# Fitting a nanobody to TsaE

The nanobody in this post covers a patch of helices and loops on TsaE, a bacterial tRNA threonylcarbamoyladenosine biosynthesis protein. Leucines, prolines, alanines and phenylalanine lie there beside charged side chains. Every structure and binding change described here is a computational prediction, not an experimental observation.

Target sequence: MSSITSTSAEETVAHGQTVAATLRRGDVLALSGELGAGKTHFVKGLAAGLGAPVSVTSPTFTLIHEYAGGRLPLYHFDFYRLDDADAALRIGLDEYLFGDGVCVIEWAEKFPALLPPHTRWLRFTHRDDGARVIEESPAP

Starting nanobody: QVQLQESGGGLVQAGGSLRLSCVASGRTFSNYSTVWFRQAPGKERKFVAAIADDITDYAESVKGRFTISRDNAKNTVHLQMNSLKPEDTAVYYCHSLNFGVRRAYWGKGTQVTVSS

The predicted pose of the binder on its target:
């Protein structure tokens, strides 16, 4: 899938559920895009698609949320408030990347050189008509 | 056991240049992500530059002066440091995230001293 257009939070969640079906242990999803472009709704879809019985919330201030109980553990990062790559390593990014689950990273374009070569990059954009575009792209 | 070895540090006058190298030894497999950090006396460790494949990233304080590059044939990463300032004085460390064997490695560091 190279691109989809979403007209509601529910459609964004549904797309996350579709992507979750393709996830394997060690996969990394890198989410880029503006505030309000649907990244956290997409992660809600990922968690639901993995079967995790949890509420997804934004980790902008907590930096990492872990969602267990589904097919794979889901490790949800937000790089927005991190000052540099060392901050990402201090919170244990490499341990999660090498771990037994899936990492999904909001604002991942801040430190792209820390991510593995098989990272799937998703770009979230907000159109003038209110729709959101989610597209898979090569690494930036 | 894989080991990272930094070299190329030393004493240089302000405005000068140094070229640091980070070489992985041991098992023959390539590192994917290599990050340079530096730590000045009494300060916290700071990010300098990173390279993964064709992707590079730089701390704002070194943009335009430092260039990170990789020689995959020699399993070596270089940090070219130009227009050096006294504020660049630090121990420089290379750090490798090897996603093939799922391990992280640190070098022992190399001292860079920039005199005025």
């Amino acid at each position: 899938m190279s691109s989809i257009t979403s007209t509601s939070a529910e459609e964004t969640v549904a797309h996350g559920q579709t992507v979750a079906a393709t996830l394997r242990r060690g996969d990394v999803l890198a989410l880029s895009g503006e505030l309000g472009a649907g990244k956290t709704h997409f992660v809600k879809g990922l968690a639901a698609g993995l079967g995790a019985p949890v509420s997804v919330t934004s980790p902008t201030f907590t930096l990492i949320h872990e969602y267990a109980g589904g097919r794979l553990p889901l490790y949800h990062f937000d790089f927005y408030r991190l000052d540099d790559a060392d901050a990402a390593l201090r919170i244990g990014l490499d341990e999660y990347l090498f771990g037994d689950g899936v990492c999904v990273i909001e604002w991942a374009e801040k430190f792209p050189a820390l991510l593995p070569p098989h990272t799937r990059w998703l770009r979230f954009t907000h159109r003038d008509d209110g729709a959101r575009v989610i597209e898979e792209s090569p690494a930036p | 056991q894989v080991q990272l070895q930094e070299s190329g540090g030393g004493l240089v006058q302000a405005g000068g240049s140094l070229r640091l190298s980070c070489v992985a030894s041991g098992r023959t497999f390539s590192n994917y992500s290599t990050v340079w950090f530096r730590q000045a006396p009494g300060k916290e460790r700071k990010f300098v530059a990173a390279i993964a494949d064709d992707i590079t990233d730089y701390a704002e304080s070194v943009k335009g002066r430092f260039t990170i590059s990789r020689d995959n044939a020699k399993n070596t990463v270089h940090l070219q440091m130009n227009s050096l300032k006294p504020e660049d004085t630090a121990v420089y460390y290379c750090h490798s995230l090897n996603f093939g064997v799922r391990r992280a490695y640190w070098g022992k560091g190399t001292q860079v001293t920039v005199s005025s």

Numbering runs sequentially along each chain rather than following an antibody scheme. Substitutions are always in the nanobody, and each mutant is built on and compared with the template, the best design so far.

## What happens with tryptophan in place of Tyr32, isoleucine in place of Phe99 and glutamine in place of Arg102?

Predicted binding is much weaker, with no reliable pose. Tyr32 had no steady contact, but Phe99 lay against the target's Leu97, Phe98 and Leu115 to Pro117, while Arg102 hydrogen-bonded to nearby target backbone. Shrinking both may strip away an anchor.

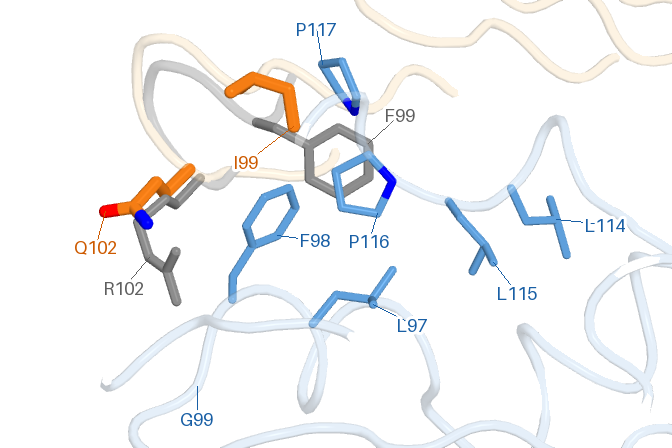
Isoleucine replaces Phe99 and glutamine replaces Arg102 near target Leu97 and Phe98, with old side chains gray, new ones orange and target residues blue. These views use one predicted model apiece and draw its polar contacts as dashes; the description keeps to bonds found in a majority of the models.

## How about proline in place of Ser33 and leucine in place of Ile55?

Predicted affinity is higher, and this mutant becomes the template. Position 33 trades a hydrogen bond to target Ala113's backbone for packing against target Leu114. Leu55 keeps target Pro112 and Ala113 but loses Ala139. Better nonpolar fit may outweigh the loss of Arg45's salt bridge to target Asp86.

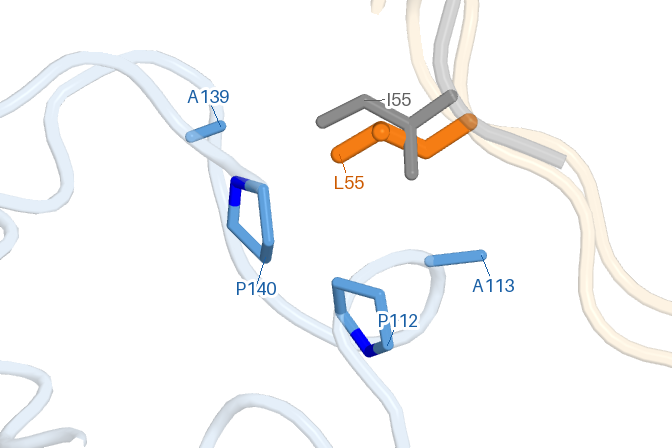
Leucine replaces Ile55 beside target Pro112 and Ala113.

## What about tyrosine in place of Asp57, methionine in place of Leu97 and serine in place of Ala104?

The modelled interaction gets much stronger, and all three carry forward. Tyr57 gives up a backbone hydrogen bond and rests on target Pro112 and Ala113, nonpolar residues that plausibly suit a ring better than a charge. Met97 additionally reaches target Leu114, and Ser104 gains a hydrogen bond to target Asp94. The credit cannot be divided among them.

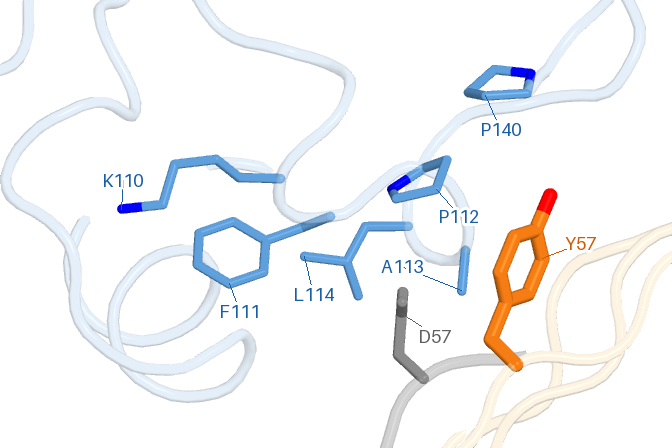
Tyrosine replaces Asp57 near target Phe111, Pro112 and Ala113.

## What follows from phenylalanine in place of Tyr57, lysine in place of Asn98 and aspartate in place of Ser104?

Predicted affinity is far lower, and the pose is uncertain. Ser104 hydrogen-bonded to target Asp94, which an aspartate would probably repel, though the other substitutions may contribute.

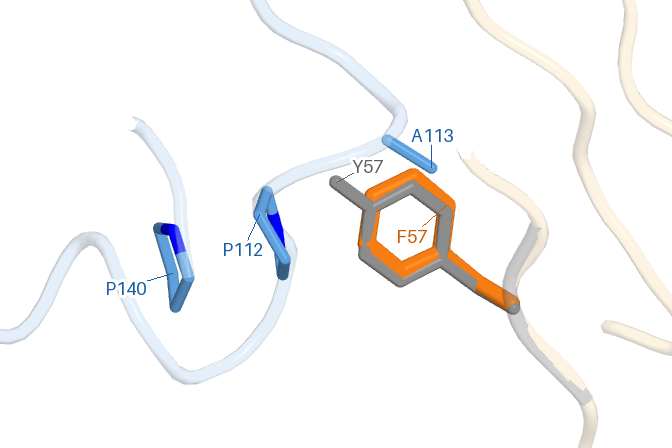
Phenylalanine replaces Tyr57 near target Pro112 and Ala113, overlaid on the template's pose.

## How does the nanobody fare with aspartate in place of Asn98 and tryptophan in place of Phe99?

Predicted binding is weaker. Position 98 loses its faint touch on target Phe98, while Trp99 adds target His118. However, the nanobody's Asn31 and Tyr32 leave target Pro117, and Met97 leaves target Leu114, perhaps costing more than the larger ring gains.

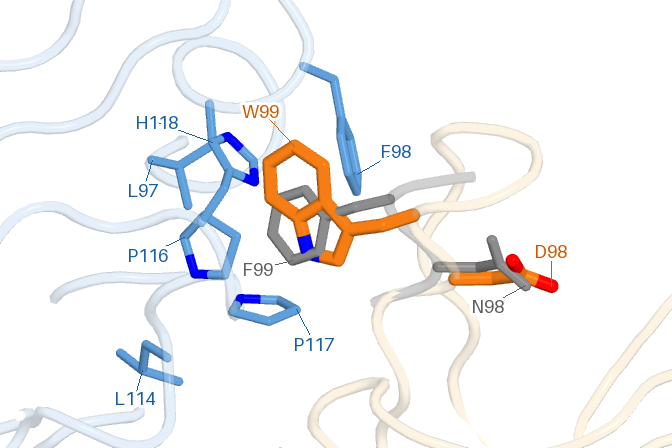
Tryptophan replaces Phe99 and aspartate replaces Asn98 near target Phe98 and His118.

## What about leucine in place of Ala52 and tryptophan in place of Phe99?

The modelled interaction gets weaker. Leu52, like the alanine, only grazes TsaE. Trp99 adds target Pro117 and His118, but Asn31, Tyr32 and Met97 lose the same contacts as before, suggesting that the bulkier ring displaces its neighbours.

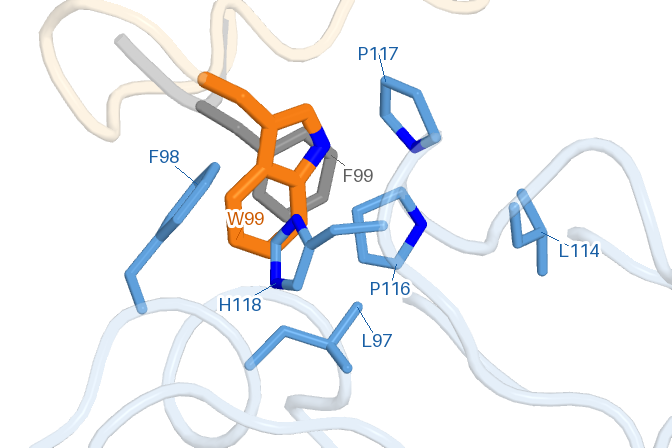
Tryptophan replaces Phe99 beside target Pro116, Pro117 and His118.

## And isoleucine in place of Phe29, with tryptophan in place of Phe99?

Predicted binding is much weaker, without a dependable pose. Phe29 had no steady target contact, so the contacts do not explain the size of the drop.

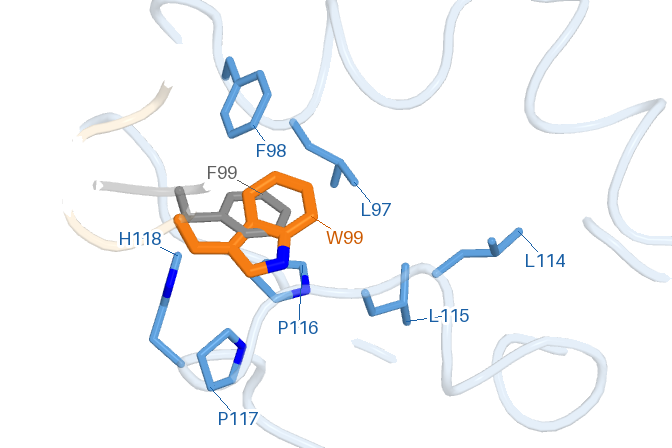
Tryptophan replaces Phe99 near target Leu97, Phe98 and Pro116.

## What comes of leucine in place of Met97 and tryptophan in place of Phe99?

Predicted affinity is far lower, and no clear pose emerges. Met97 spanned target Asp94, Phe98 and Leu114. A branched leucine may be less able to adjust around a larger neighbour.

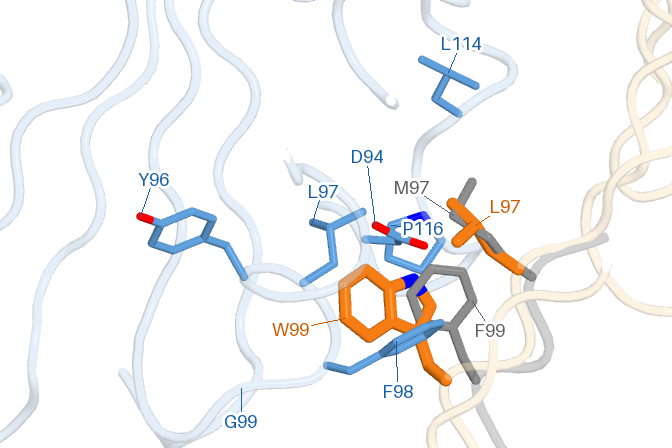
Tryptophan replaces Phe99 and leucine replaces Met97 near target Phe98 and Leu114, overlaid on the template's pose.

## How about tyrosine in place of Asn31, tryptophan in place of Met97 and methionine in place of Phe99?

The modelled interaction gets much weaker, leaving the placement uncertain. Asn31 touched target Pro117, and the other two shared target Phe98. Redistributing so much bulk may spoil that fit.

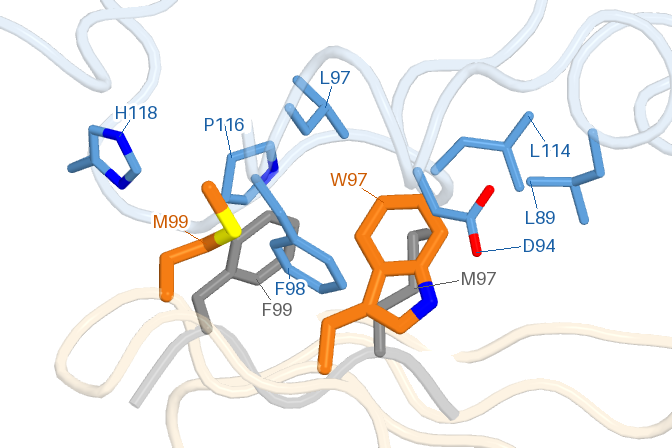
Tryptophan replaces Met97 and methionine replaces Phe99 around target Leu97 and Phe98.

## What happens with tryptophan in place of Phe99 and threonine in place of Ser104?

Predicted binding is far weaker, with no trustworthy pose. Threonine retains a hydroxyl like the one that bonded to target Asp94, but its extra methyl, together with the larger ring, may crowd target Phe98.

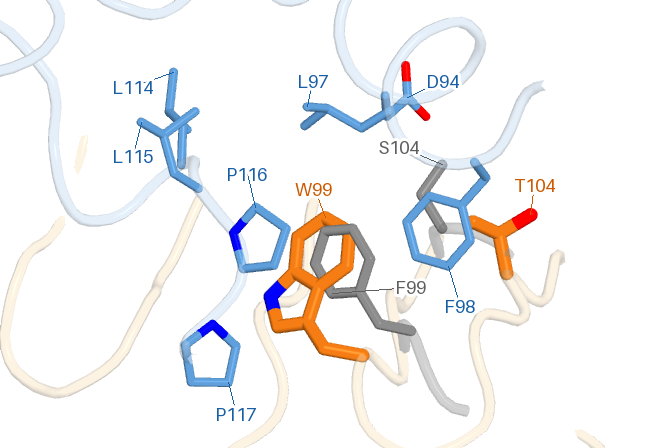
Tryptophan replaces Phe99 and threonine replaces Ser104 near target Asp94 and Phe98.

## What about glycine in place of Val35, phenylalanine in place of Tyr57 and leucine in place of Ser104?

Predicted affinity is much lower, and the pose is unresolved. Leucine cannot make serine's hydrogen bond to target Asp94, and position 57 loses its hydroxyl too. Val35 hardly met TsaE, though glycine could loosen the nanobody itself.

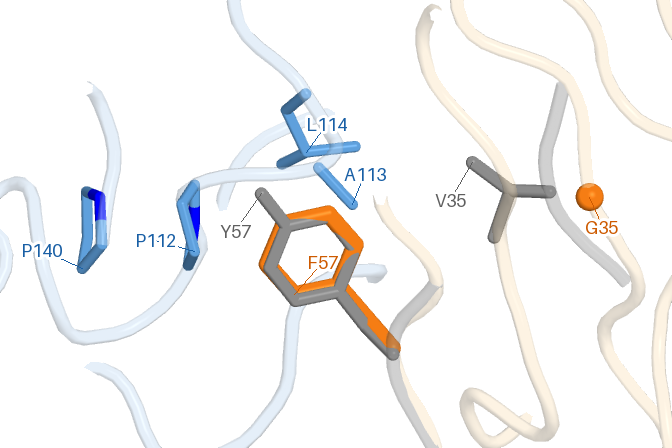
Phenylalanine replaces Tyr57 and glycine replaces Val35 near target Pro112 to Leu114, overlaid on the template's pose.

## What comes of serine in place of Pro33 and tryptophan in place of Phe99?

Predicted binding is stronger, making this mutant the template. Position 33 only brushes TsaE either way. Trp99 keeps phenylalanine's contacts and adds target Leu114, Leu115 and Pro117, while Arg102 gains a hydrogen bond to target Leu97's backbone. Some packing elsewhere is lost, notably on target Asp94.

Every earlier Trp99 mutant carried Pro33, so the more flexible serine may let the ring settle. Neither substitution is tested alone.

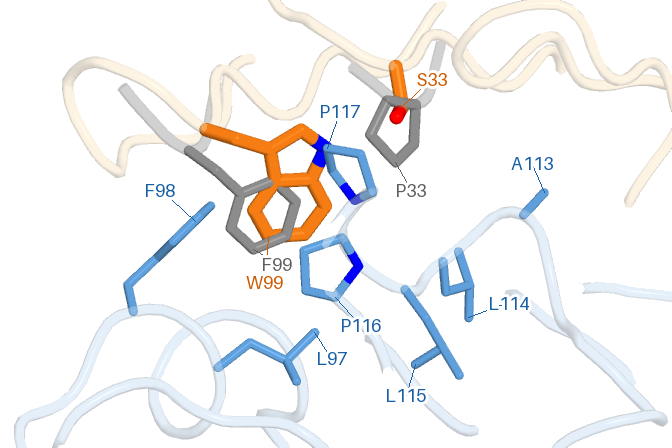
Tryptophan replaces Phe99 and serine replaces Pro33 near target Phe98 and Ala113 to Pro117.

## How about phenylalanine in place of Met97, methionine in place of Arg102 and isoleucine in place of Arg103?

Predicted affinity is essentially unchanged, so the template stays. Phe97 swaps target Phe98 for Leu89, Met102 keeps arginine's packing without its hydrogen bonds, and position 103 remains peripheral. Nonpolar contact may offset the lost bonds.

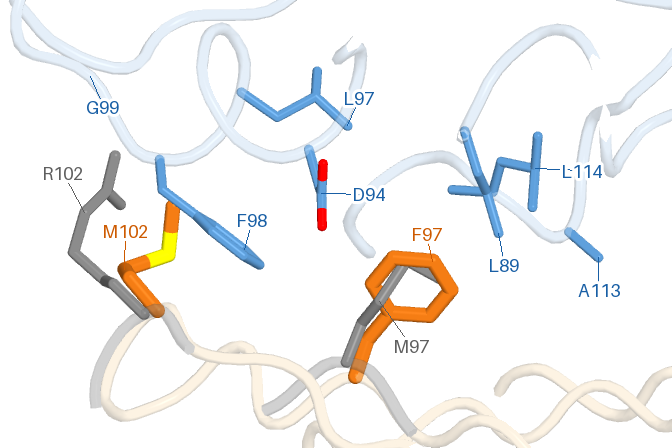
Phenylalanine replaces Met97 and methionine replaces Arg102 near target Leu89 and Phe98.

## What follows from tyrosine in place of Trp99 and tryptophan in place of Arg102?

The modelled interaction gets weaker. Tyr99 hydrogen-bonds to target Leu114's backbone but no longer reaches target Leu97. Trp102 lies against target Leu97, Phe98 and His118 without arginine's backbone bonds. The new contacts apparently fail to compensate.

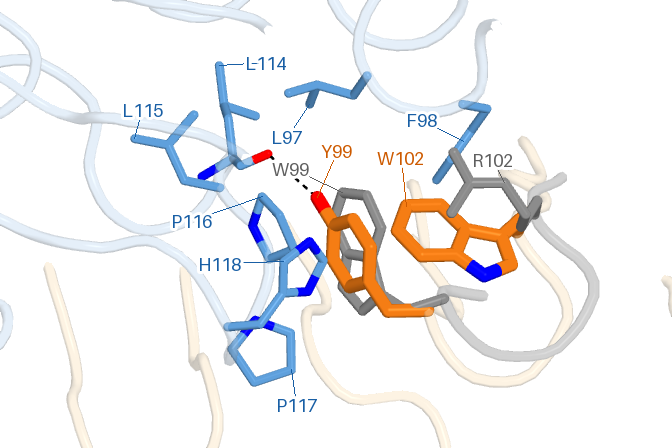
Tyrosine replaces Trp99 and tryptophan replaces Arg102 near target Phe98, Leu114 and His118.

## And tyrosine in place of Asn98, with asparagine in place of Ser104?

Predicted binding is weaker. Asn104 preserves the hydrogen bond to target Asp94 and touches target Phe98, which Met97 lets go. Tyr98 finds no steady partner. These modest changes offer no clear explanation.

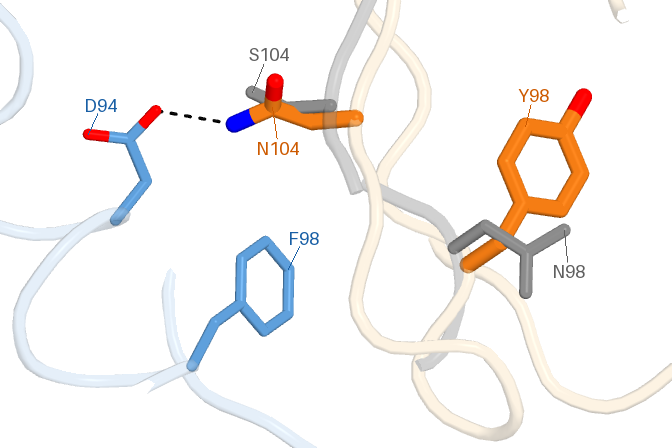
Asparagine replaces Ser104 and tyrosine replaces Asn98, shown with target Asp94 and Phe98.

## What about phenylalanine in place of Tyr57, aspartate in place of Arg102 and leucine in place of Ser104?

Predicted affinity is far lower, with no convincing pose. Arg102 bonded to the target backbone from Leu97 to Gly99, and Ser104 to target Asp94. Neither replacement side chain normally donates hydrogen bonds, a likely part of the cost.

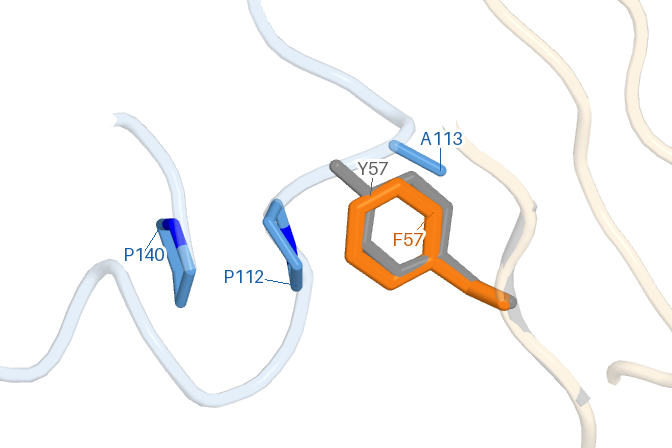
Phenylalanine replaces Tyr57 beside target Pro112 and Ala113, overlaid on the template's pose.

## What happens with histidine in place of Tyr57 and arginine in place of Ser104?

The modelled interaction gets weaker. Arg104 forms salt bridges with target Asp94 and Glu95, but the nanobody shifts. His57 meets target Phe111 instead of Pro112 and Ala113, Phe37 leaves target Ala85 and Asp86, and Lys46 approaches the like-charged target Arg90. The rearrangement may cost more than the bridges return.

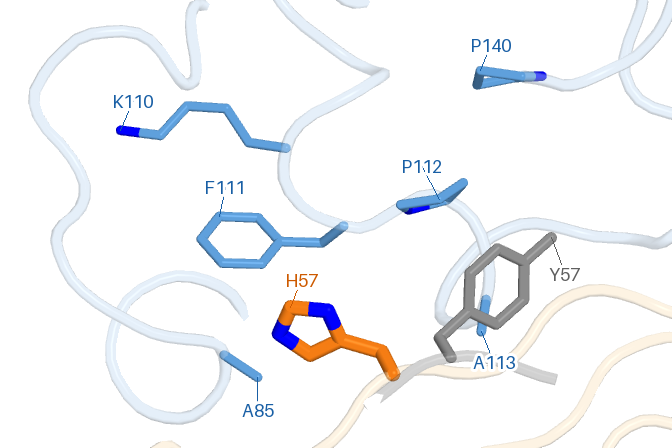
Histidine replaces Tyr57 near target Phe111, Pro112 and Ala113.

## What TsaE wants from a binder

The best design carries Leu55, Tyr57, Met97, Trp99 and Ser104, with the original Ser33 restored. Its predicted binding is much stronger than the starting nanobody's, and its interface is modelled with confidence.

Final nanobody: QVQLQESGGGLVQAGGSLRLSCVASGRTFSNYSTVWFRQAPGKERKFVAAIADDLTYYAESVKGRFTISRDNAKNTVHLQMNSLKPEDTAVYYCHSMNWGVRRSYWGKGTQVTVSS

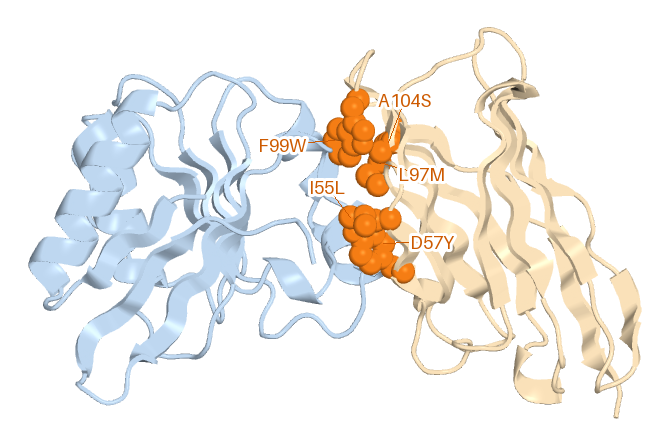
The final complex shows TsaE in pale blue and the nanobody in pale orange, with side chains that differ from the start as orange spheres.

The predictions favor a large aromatic at nanobody position 99, against the target's Leu97, Phe98 and Leu114 to Pro117, although tryptophan comes out ahead only alongside Ser33. They also favor a flexible hydrophobic residue at 97, tyrosine at 57 over target Pro112 and Ala113, and a small hydrogen-bond donor at 104 facing target Asp94.

Arginine at 102 suits the exposed target backbone, though methionine is tolerated in one combination. The framework contributes too: Phe37, Phe47 and Trp106, along with the loop's His95, cover the target's Ala85 and Leu89 region, and Arg45 pairs with target Asp86.

The predictions disfavor mutants with smaller side chains at 99, acidic ones at 102 or 104, anything larger than serine at 104, or phenylalanine or histidine at 57. All of these come with other substitutions, so they are cautions about combinations more than rules for single residues.